Client: The target is a DUF4926 domain-containing protein from Ferruginibacter.

Target sequence: MKYSTGQIVTLLNTEYKPAGRAVICRYEKNSHKYEVDFIYPDREKADKITVPEERLILVSDYVHS

Starting nanobody, numbered sequentially: EVQLLESGGGLVQPGGSLRLSCAASGRTFSIVYMAWFRQAPGKERELVSEIDGGGNTNYADSVKGRFTISRDNSKNTLYLQMNSLKPEDTAVYYCNAIVWRGGSAYRYWGQGTLVTVSS

Co-folded model of the target and the binder:
């Protein structure tokens, strides 16, 4: 399991571009996906979504241009 | 709930330095991420620098090498040391935190502190 519960990561959108920060909630063994809390800039509470591992990168792996 | 209060903004000449502080209060033990954002008039808010719970840092390319983010856990305070300031650094700087508690993430913002870099 690549990511730990409570870990901050970067969520990639469907075009594989950074969409924002998310917190790892849990790993779904049967679907091989992560449930994450995605945090919109203008909202206090996150949206809970389930995404495949390839839509997540480490915050430290974010590439600035 | 977490409250964030920025300080340290002001007027400074190009080439000068400032140190911003963000004091966190409330349930600070649950903070998993802190960051500095800035917003210049007429522009979108942009990430300047960030630090996660493990101490890993990241910087926008426009500030890399000039700005340093740090956190003092004993004081629950986030810092941004800004050196070699330029007019394009003029903005309101906002402190941001992400809290993880009760199985959910929450994002909090400070009120902002104004930095003006001008001769």
């Amino acid at each position: 399991m690549k990511y730990s519960t409570g870990q901050i990561v970067t969520l990639l959108n469907t075009e594989y571009k950074p969409a924002g920060r998310a917190v790892i909630c849990r790993y779904e063994k049967n679907s091989h996906k992560y449930e994450v809390d995605f945090i919109y800039p203008d909202r206090e509470k996150a949206d809970k979504i389930t995404v495949p591992e390839e839509r997540l990168i480490l915050v430290s792996d974010y590439v600035h241009s | 709930e977490v409250q964030l209060l920025e300080s340290g903004g002001g007027l400074v000449q190009p080439g000068g330095s400032l140190r911003l502080s963000c004091a966190a209060s409330g349930r600070t033990f649950s903070i998993v991420y802190m960051a500095w954002f800035r917003q210049a008039p007429g522009k979108e808010r942009e990430l300047v620098s960030e630090i996660d719970g493990g101490g890993n840092t990241n910087y926008a390319d426009s500030v890399k090498g000039r700005f340093t983010i740090s956190r003092d856990n004993s004081k629950n305070t986030l810092y941004l040391q800004m050196n070699s300031l330029k007019p394009e650094d003029t903005a309101v700087y906002y402190c941001n935190a992400i809290v993880w508690r009760g199985g959910s993430a929450y994002r909090y913002w400070g009120q902002g502190t104004l930095v003006t870099v001008s001769s």

Consultant: Every structure and binding outcome here is a computed prediction, not a measurement.

Client: What does the nanobody mutation Y59H do?

Consultant: Predicted affinity holds steady, so the starting design remains the incumbent. Either ring at this CDR2 position only grazes target H64, so there is probably little to gain or lose.

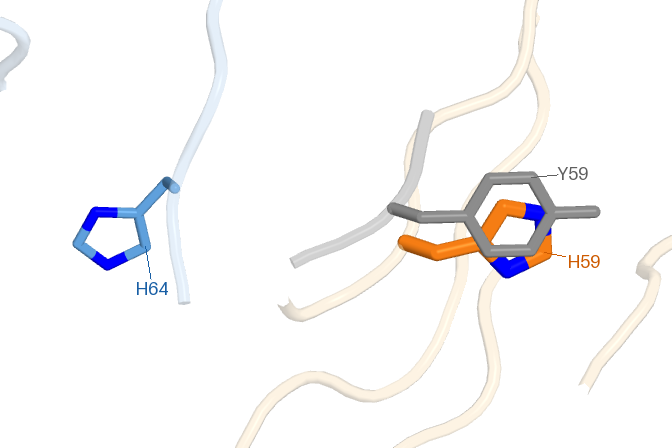
Y59H beside target H64, with the old side chain gray, the new one orange and target residues blue. Here and below, any dashes link polar atoms that lie close in one sampled model; the text counts only contacts that most of the models share.

Client: What about V32L+Y33W+Y59L+S104H?

Consultant: It scores below the incumbent and is dropped. Originally, Y33 in CDR1 rests against target I8 and R21, while the other mutated positions make only glancing contact. The variant has no reliable pose, and no single mutation can be blamed.

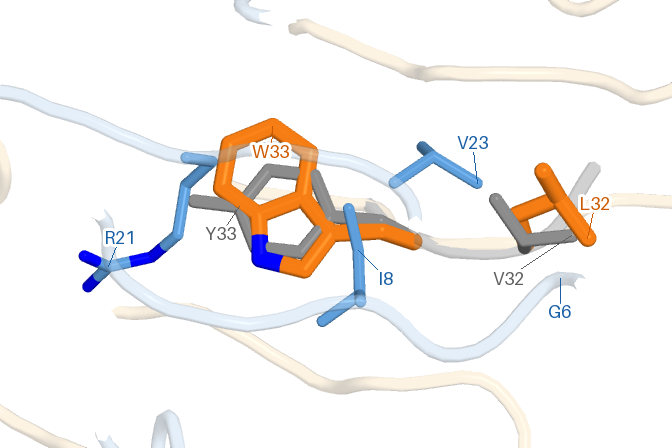
Y33W and V32L overlaid on the earlier pose, near target G6, I8, R21 and V23.

Client: And Y108F, in CDR3?

Consultant: The modelled interaction is about as strong as before, and the incumbent stays. Both rings just brush target E44, suggesting that the hydroxyl contributes little.

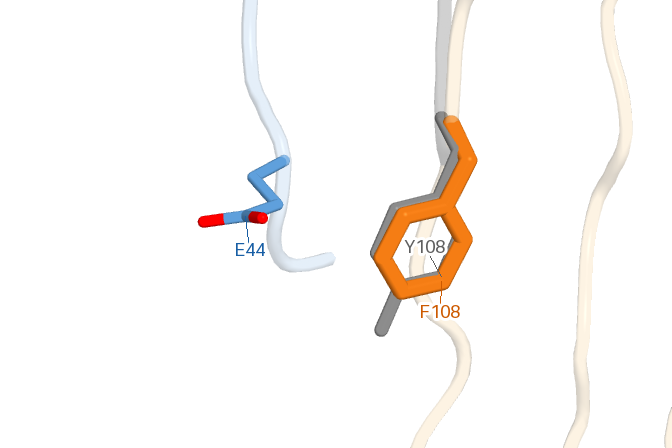
Y108F beside target E44.

Client: How does its neighbor fare with R107W?

Consultant: Predicted affinity decreases, so arginine stays. It lies against target I39 and P41, and its backbone hydrogen-bonds to that of target E44. With tryptophan, the binder cannot be placed with confidence. A broad, rigid ring may fit poorly against this target loop.

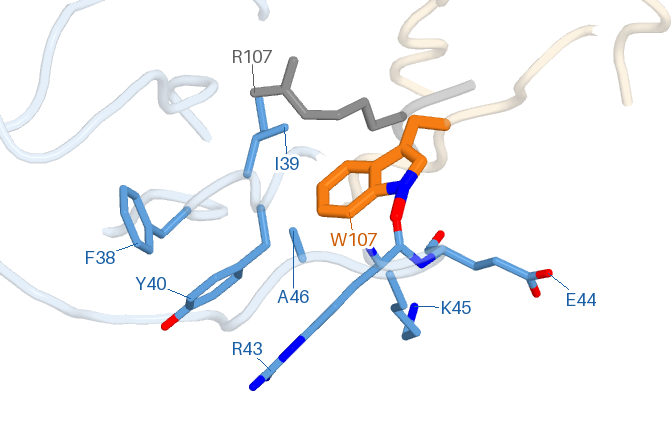
R107W near target I39, Y40, R43 and E44.

Client: What happens with Y33Q?

Consultant: This mutation is predicted to boost binding and becomes the incumbent. Glutamine keeps the packing on target I8 but loses that on R21. Elsewhere, binder V32 settles against I8 and framework R45 forms a salt bridge with target D42, while binder E50, I98 and W100 each lose some packing. This mixed exchange does not clearly explain the gain.

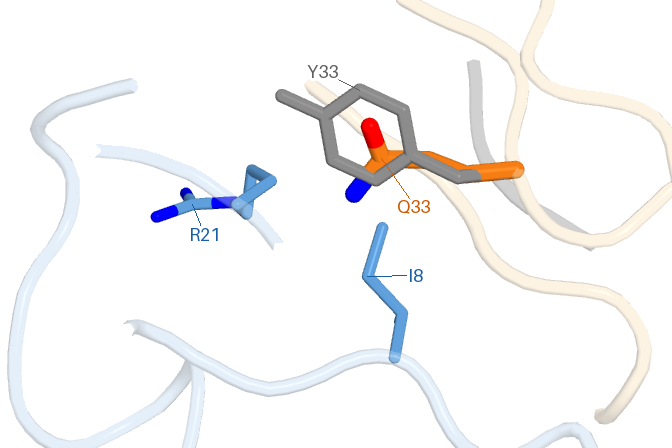
Y33Q with target I8 and R21.

Client: And R107Q on top of that?

Consultant: The modelled interaction gets stronger, and the mutation is carried forward. Glutamine keeps the I39 packing and E44 backbone bond, gives up packing on P41, and hydrogen-bonds to target R21 and the backbone of Y40, P41 and R43. An amide can both donate and accept hydrogen bonds, which plausibly suits this loop's backbone. Binder Q33 also bonds to R21 now, although the salt bridges from binder R45 and E50 disappear.

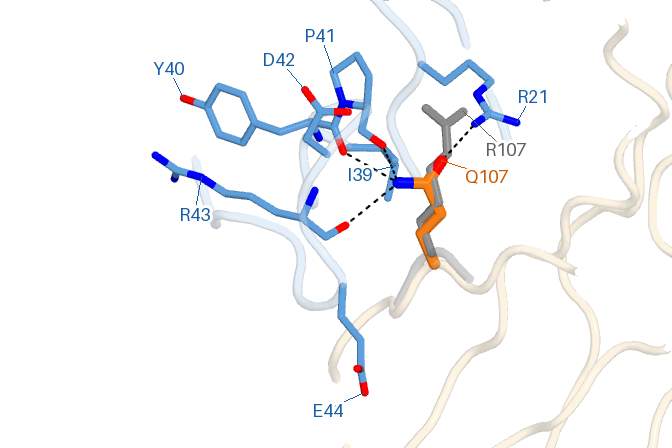
R107Q with target R21 and the loop from I39 to E44.

Client: What comes of Q33Y+D52T+W100Y?

Consultant: The combination scores above the incumbent and replaces it. The restored Y33 packs on target I8 and R21. In CDR2, D52 hardly reaches I8, whereas T52 packs on both I8 and V59, hydrophobic residues that should prefer threonine's methyl to a charge. In CDR3, Y100 keeps tryptophan's contacts with target V23 and C25 and adds T5 and G6. The credit cannot be divided among these mutations.

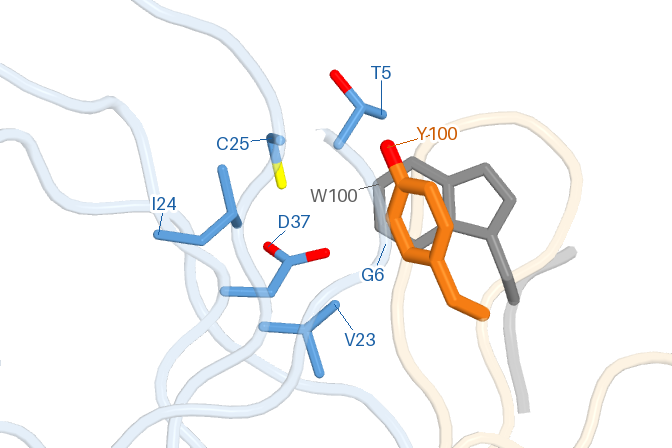
W100Y near target T5, G6, V23 and C25.

Client: How about V32I+V99T+G102R+Y108F?

Consultant: Predicted affinity increases, making this the incumbent. The longer I32 packs on target V23, which valine only skims. CDR3 positions 99 and 102 make no lasting target contact before or after, and position 108 lies against target E44 with either ring. Binder Y106 gains packing on E44, while N56 loses it on target S60. The round isolates no single cause.

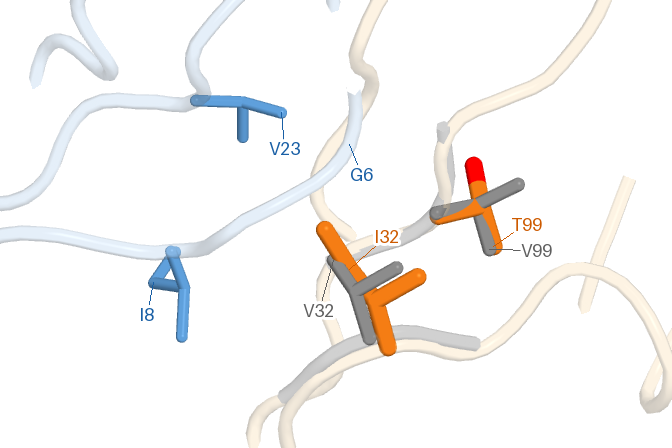
V32I and V99T, shown with target G6, I8 and V23.

Client: What does Y33F+E50D+G103D+Y106W give?

Consultant: The set is predicted to diminish binding and is discarded. Incumbent Y33 by now both packs on and hydrogen-bonds to target R21, whereas F33 retains only I8. The shorter D50 in CDR2 scarcely reaches target V59, and binder T52 loses its packing. In CDR3, D103 keeps the backbone bond to target K48, and W106 still lies on E44 and K45. The lost contacts may matter, but any of the mutations could contribute.

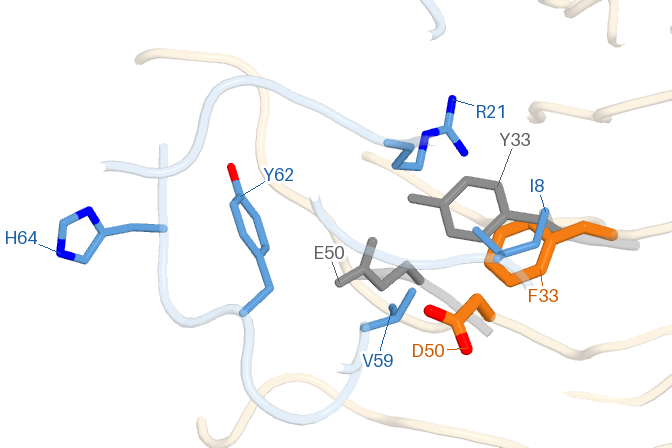
Y33F and E50D near target I8, R21, V59, Y62 and H64.

Client: And T52Y+G103Y+S104A+F108Y?

Consultant: It scores far below the incumbent, which stays. No dependable pose emerges. Large rings replace T52, which sits against target I8 and V59, and G103, which bonds to target K48, so crowding is a possible but unproven cause.

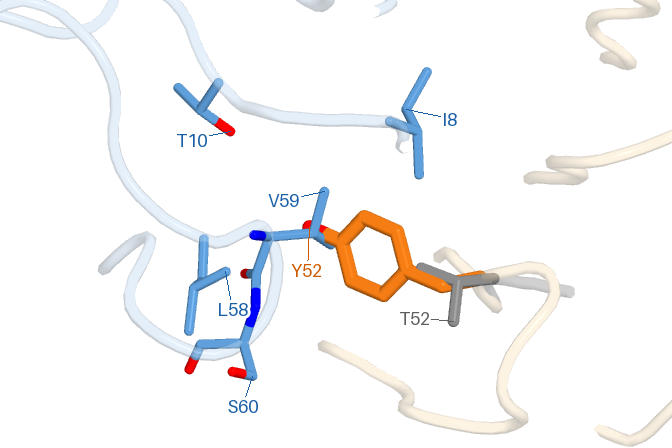
T52Y overlaid on the earlier pose, near target I8, T10, L58, V59 and S60.

Client: What does Y33I do alone?

Consultant: The modelled interaction gets weaker, so tyrosine stays. Isoleucine still packs on target I8 but loses both the packing and the hydrogen bond with R21. Binder T52 and I98 also come away from I8. A hydrophobic side chain alone appears insufficient here.

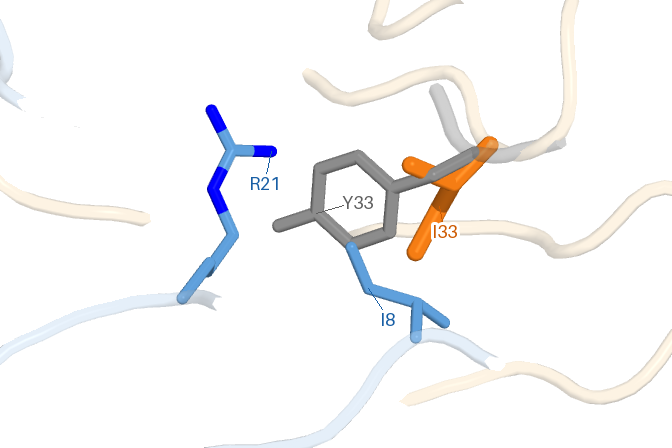
Y33I with target I8 and R21.

Client: What about Y100H?

Consultant: Predicted affinity decreases, and the mutation is not kept. Histidine touches target G6 and V23 but loses tyrosine's packing on T5 and C25, and binder I98 leaves target I8. The smaller, more polar ring probably covers this patch less well.

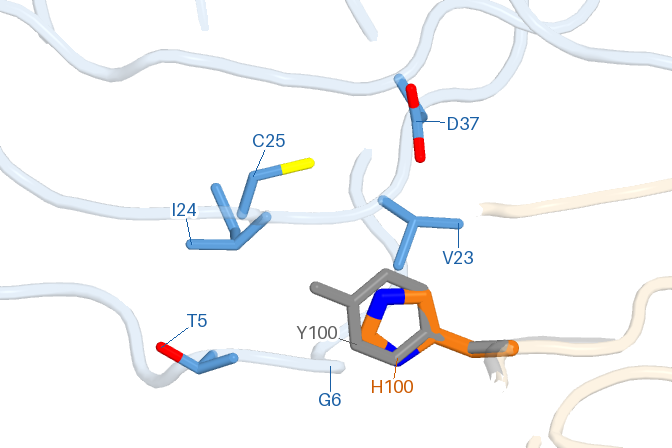
Y100H near target T5, G6, V23 and C25.

Client: And Y33L?

Consultant: Leucine scores below the incumbent's tyrosine and is set aside. It holds target I8 but not R21, and new packing of binder I32 on I8 does not compensate. Tyrosine and glutamine can each hydrogen-bond to R21, unlike leucine, isoleucine and phenylalanine, which suggests that a polar tip matters.

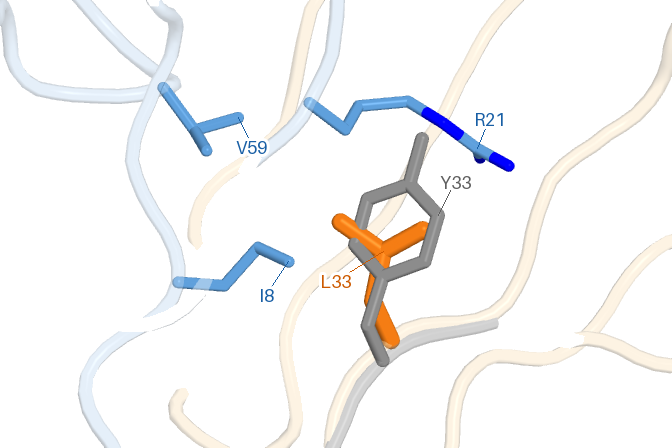
Y33L with target I8, R21 and V59.

Client: How does F29S+I32V+G53R+T57I fare?

Consultant: Predicted affinity is essentially level, leaving the incumbent in place. Positions 29 in CDR1 and 53 in CDR2 have no persistent target contact either way, and I57 merely comes close to target S60 and D61. V32 loosens the packing on target V23, and framework L47 leaves target H64, so those contacts may be dispensable.

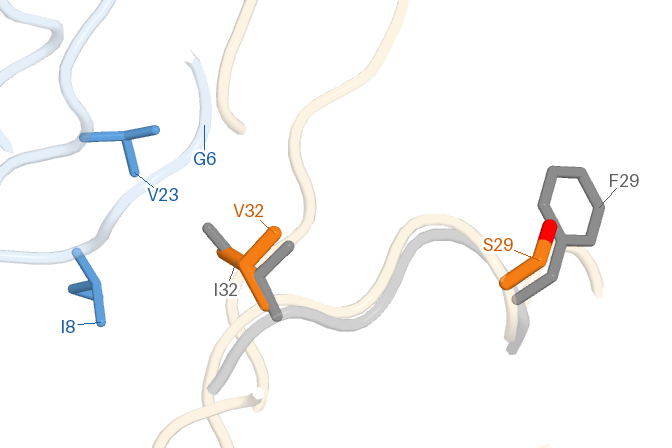
I32V and F29S, shown with target G6, I8 and V23.

Client: What happens with Q107N?

Consultant: It scores on a par with the incumbent, so glutamine stays. Asparagine preserves the I39 packing and the bonds to the target backbone at Y40, P41, R43 and E44, and also packs on E44. The amide seems to matter more than its exact reach.

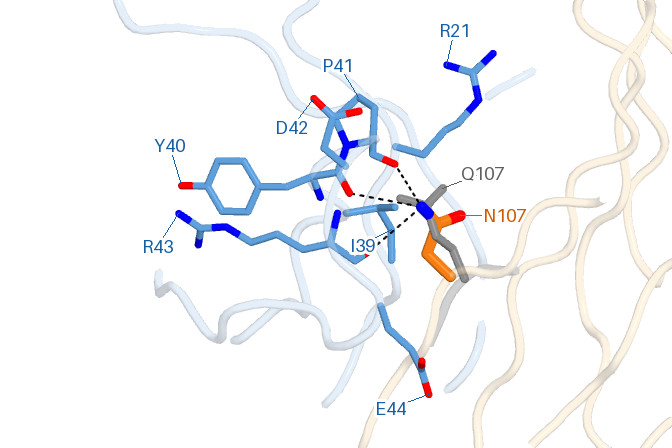
Q107N with target R21 and the loop from I39 to E44.

Client: And G103L?

Consultant: The modelled interaction gets much weaker, and glycine is retained. The backbone bond to target K48 survives, while binder L47 and T52 lose packing on target H64 and V59, respectively. Those losses hardly explain so large a drop. CDR3 may need glycine's flexibility or small size here, consistent with the poorer variants containing G103D or G103Y.

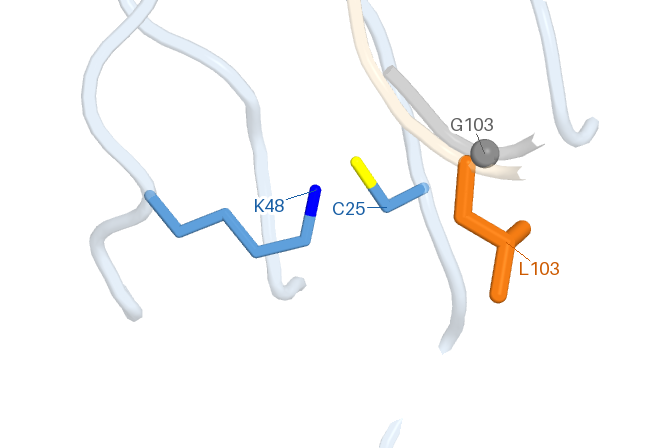
G103L near target C25 and K48.

Client: Which design is best overall?

Consultant: The incumbent from round eight, which carries V32I+D52T+V99T+W100Y+G102R+R107Q+Y108F. It scores far above the starting nanobody, with a confidently predicted interface.

Final sequence: EVQLLESGGGLVQPGGSLRLSCAASGRTFSIIYMAWFRQAPGKERELVSEITGGGNTNYADSVKGRFTISRDNSKNTLYLQMNSLKPEDTAVYYCNAITYRRGSAYQFWGQGTLVTVSS

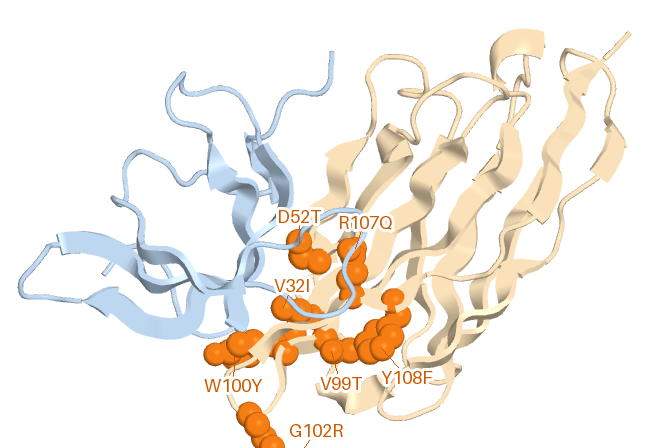
The final complex, with the target pale blue, the binder pale orange and side chains that differ from the start as orange spheres.

Client: What does this target want from a binder?

Consultant: The predictions favor a small, neutral amide at binder position 107, glutamine or asparagine, bonding to the backbone of the target loop from Y40 to E44. They favor tyrosine over histidine at 100, spanning target T5, G6, V23 and C25, and glycine at 103, beside target K48. Position 33 does best with a side chain that packs on target I8 and can hydrogen-bond to R21: tyrosine in the final design, though glutamine scores above it in the starting one.

Binder T52, I98 and E50 add packing across target I8, I39 and V59, A105 makes backbone bonds to target D37 and A46, and N58 bonds to target V59, Y62 and H64, although none is varied alone. The predictions argue against tryptophan at 107, purely hydrophobic replacements at 33 and added bulk at 103.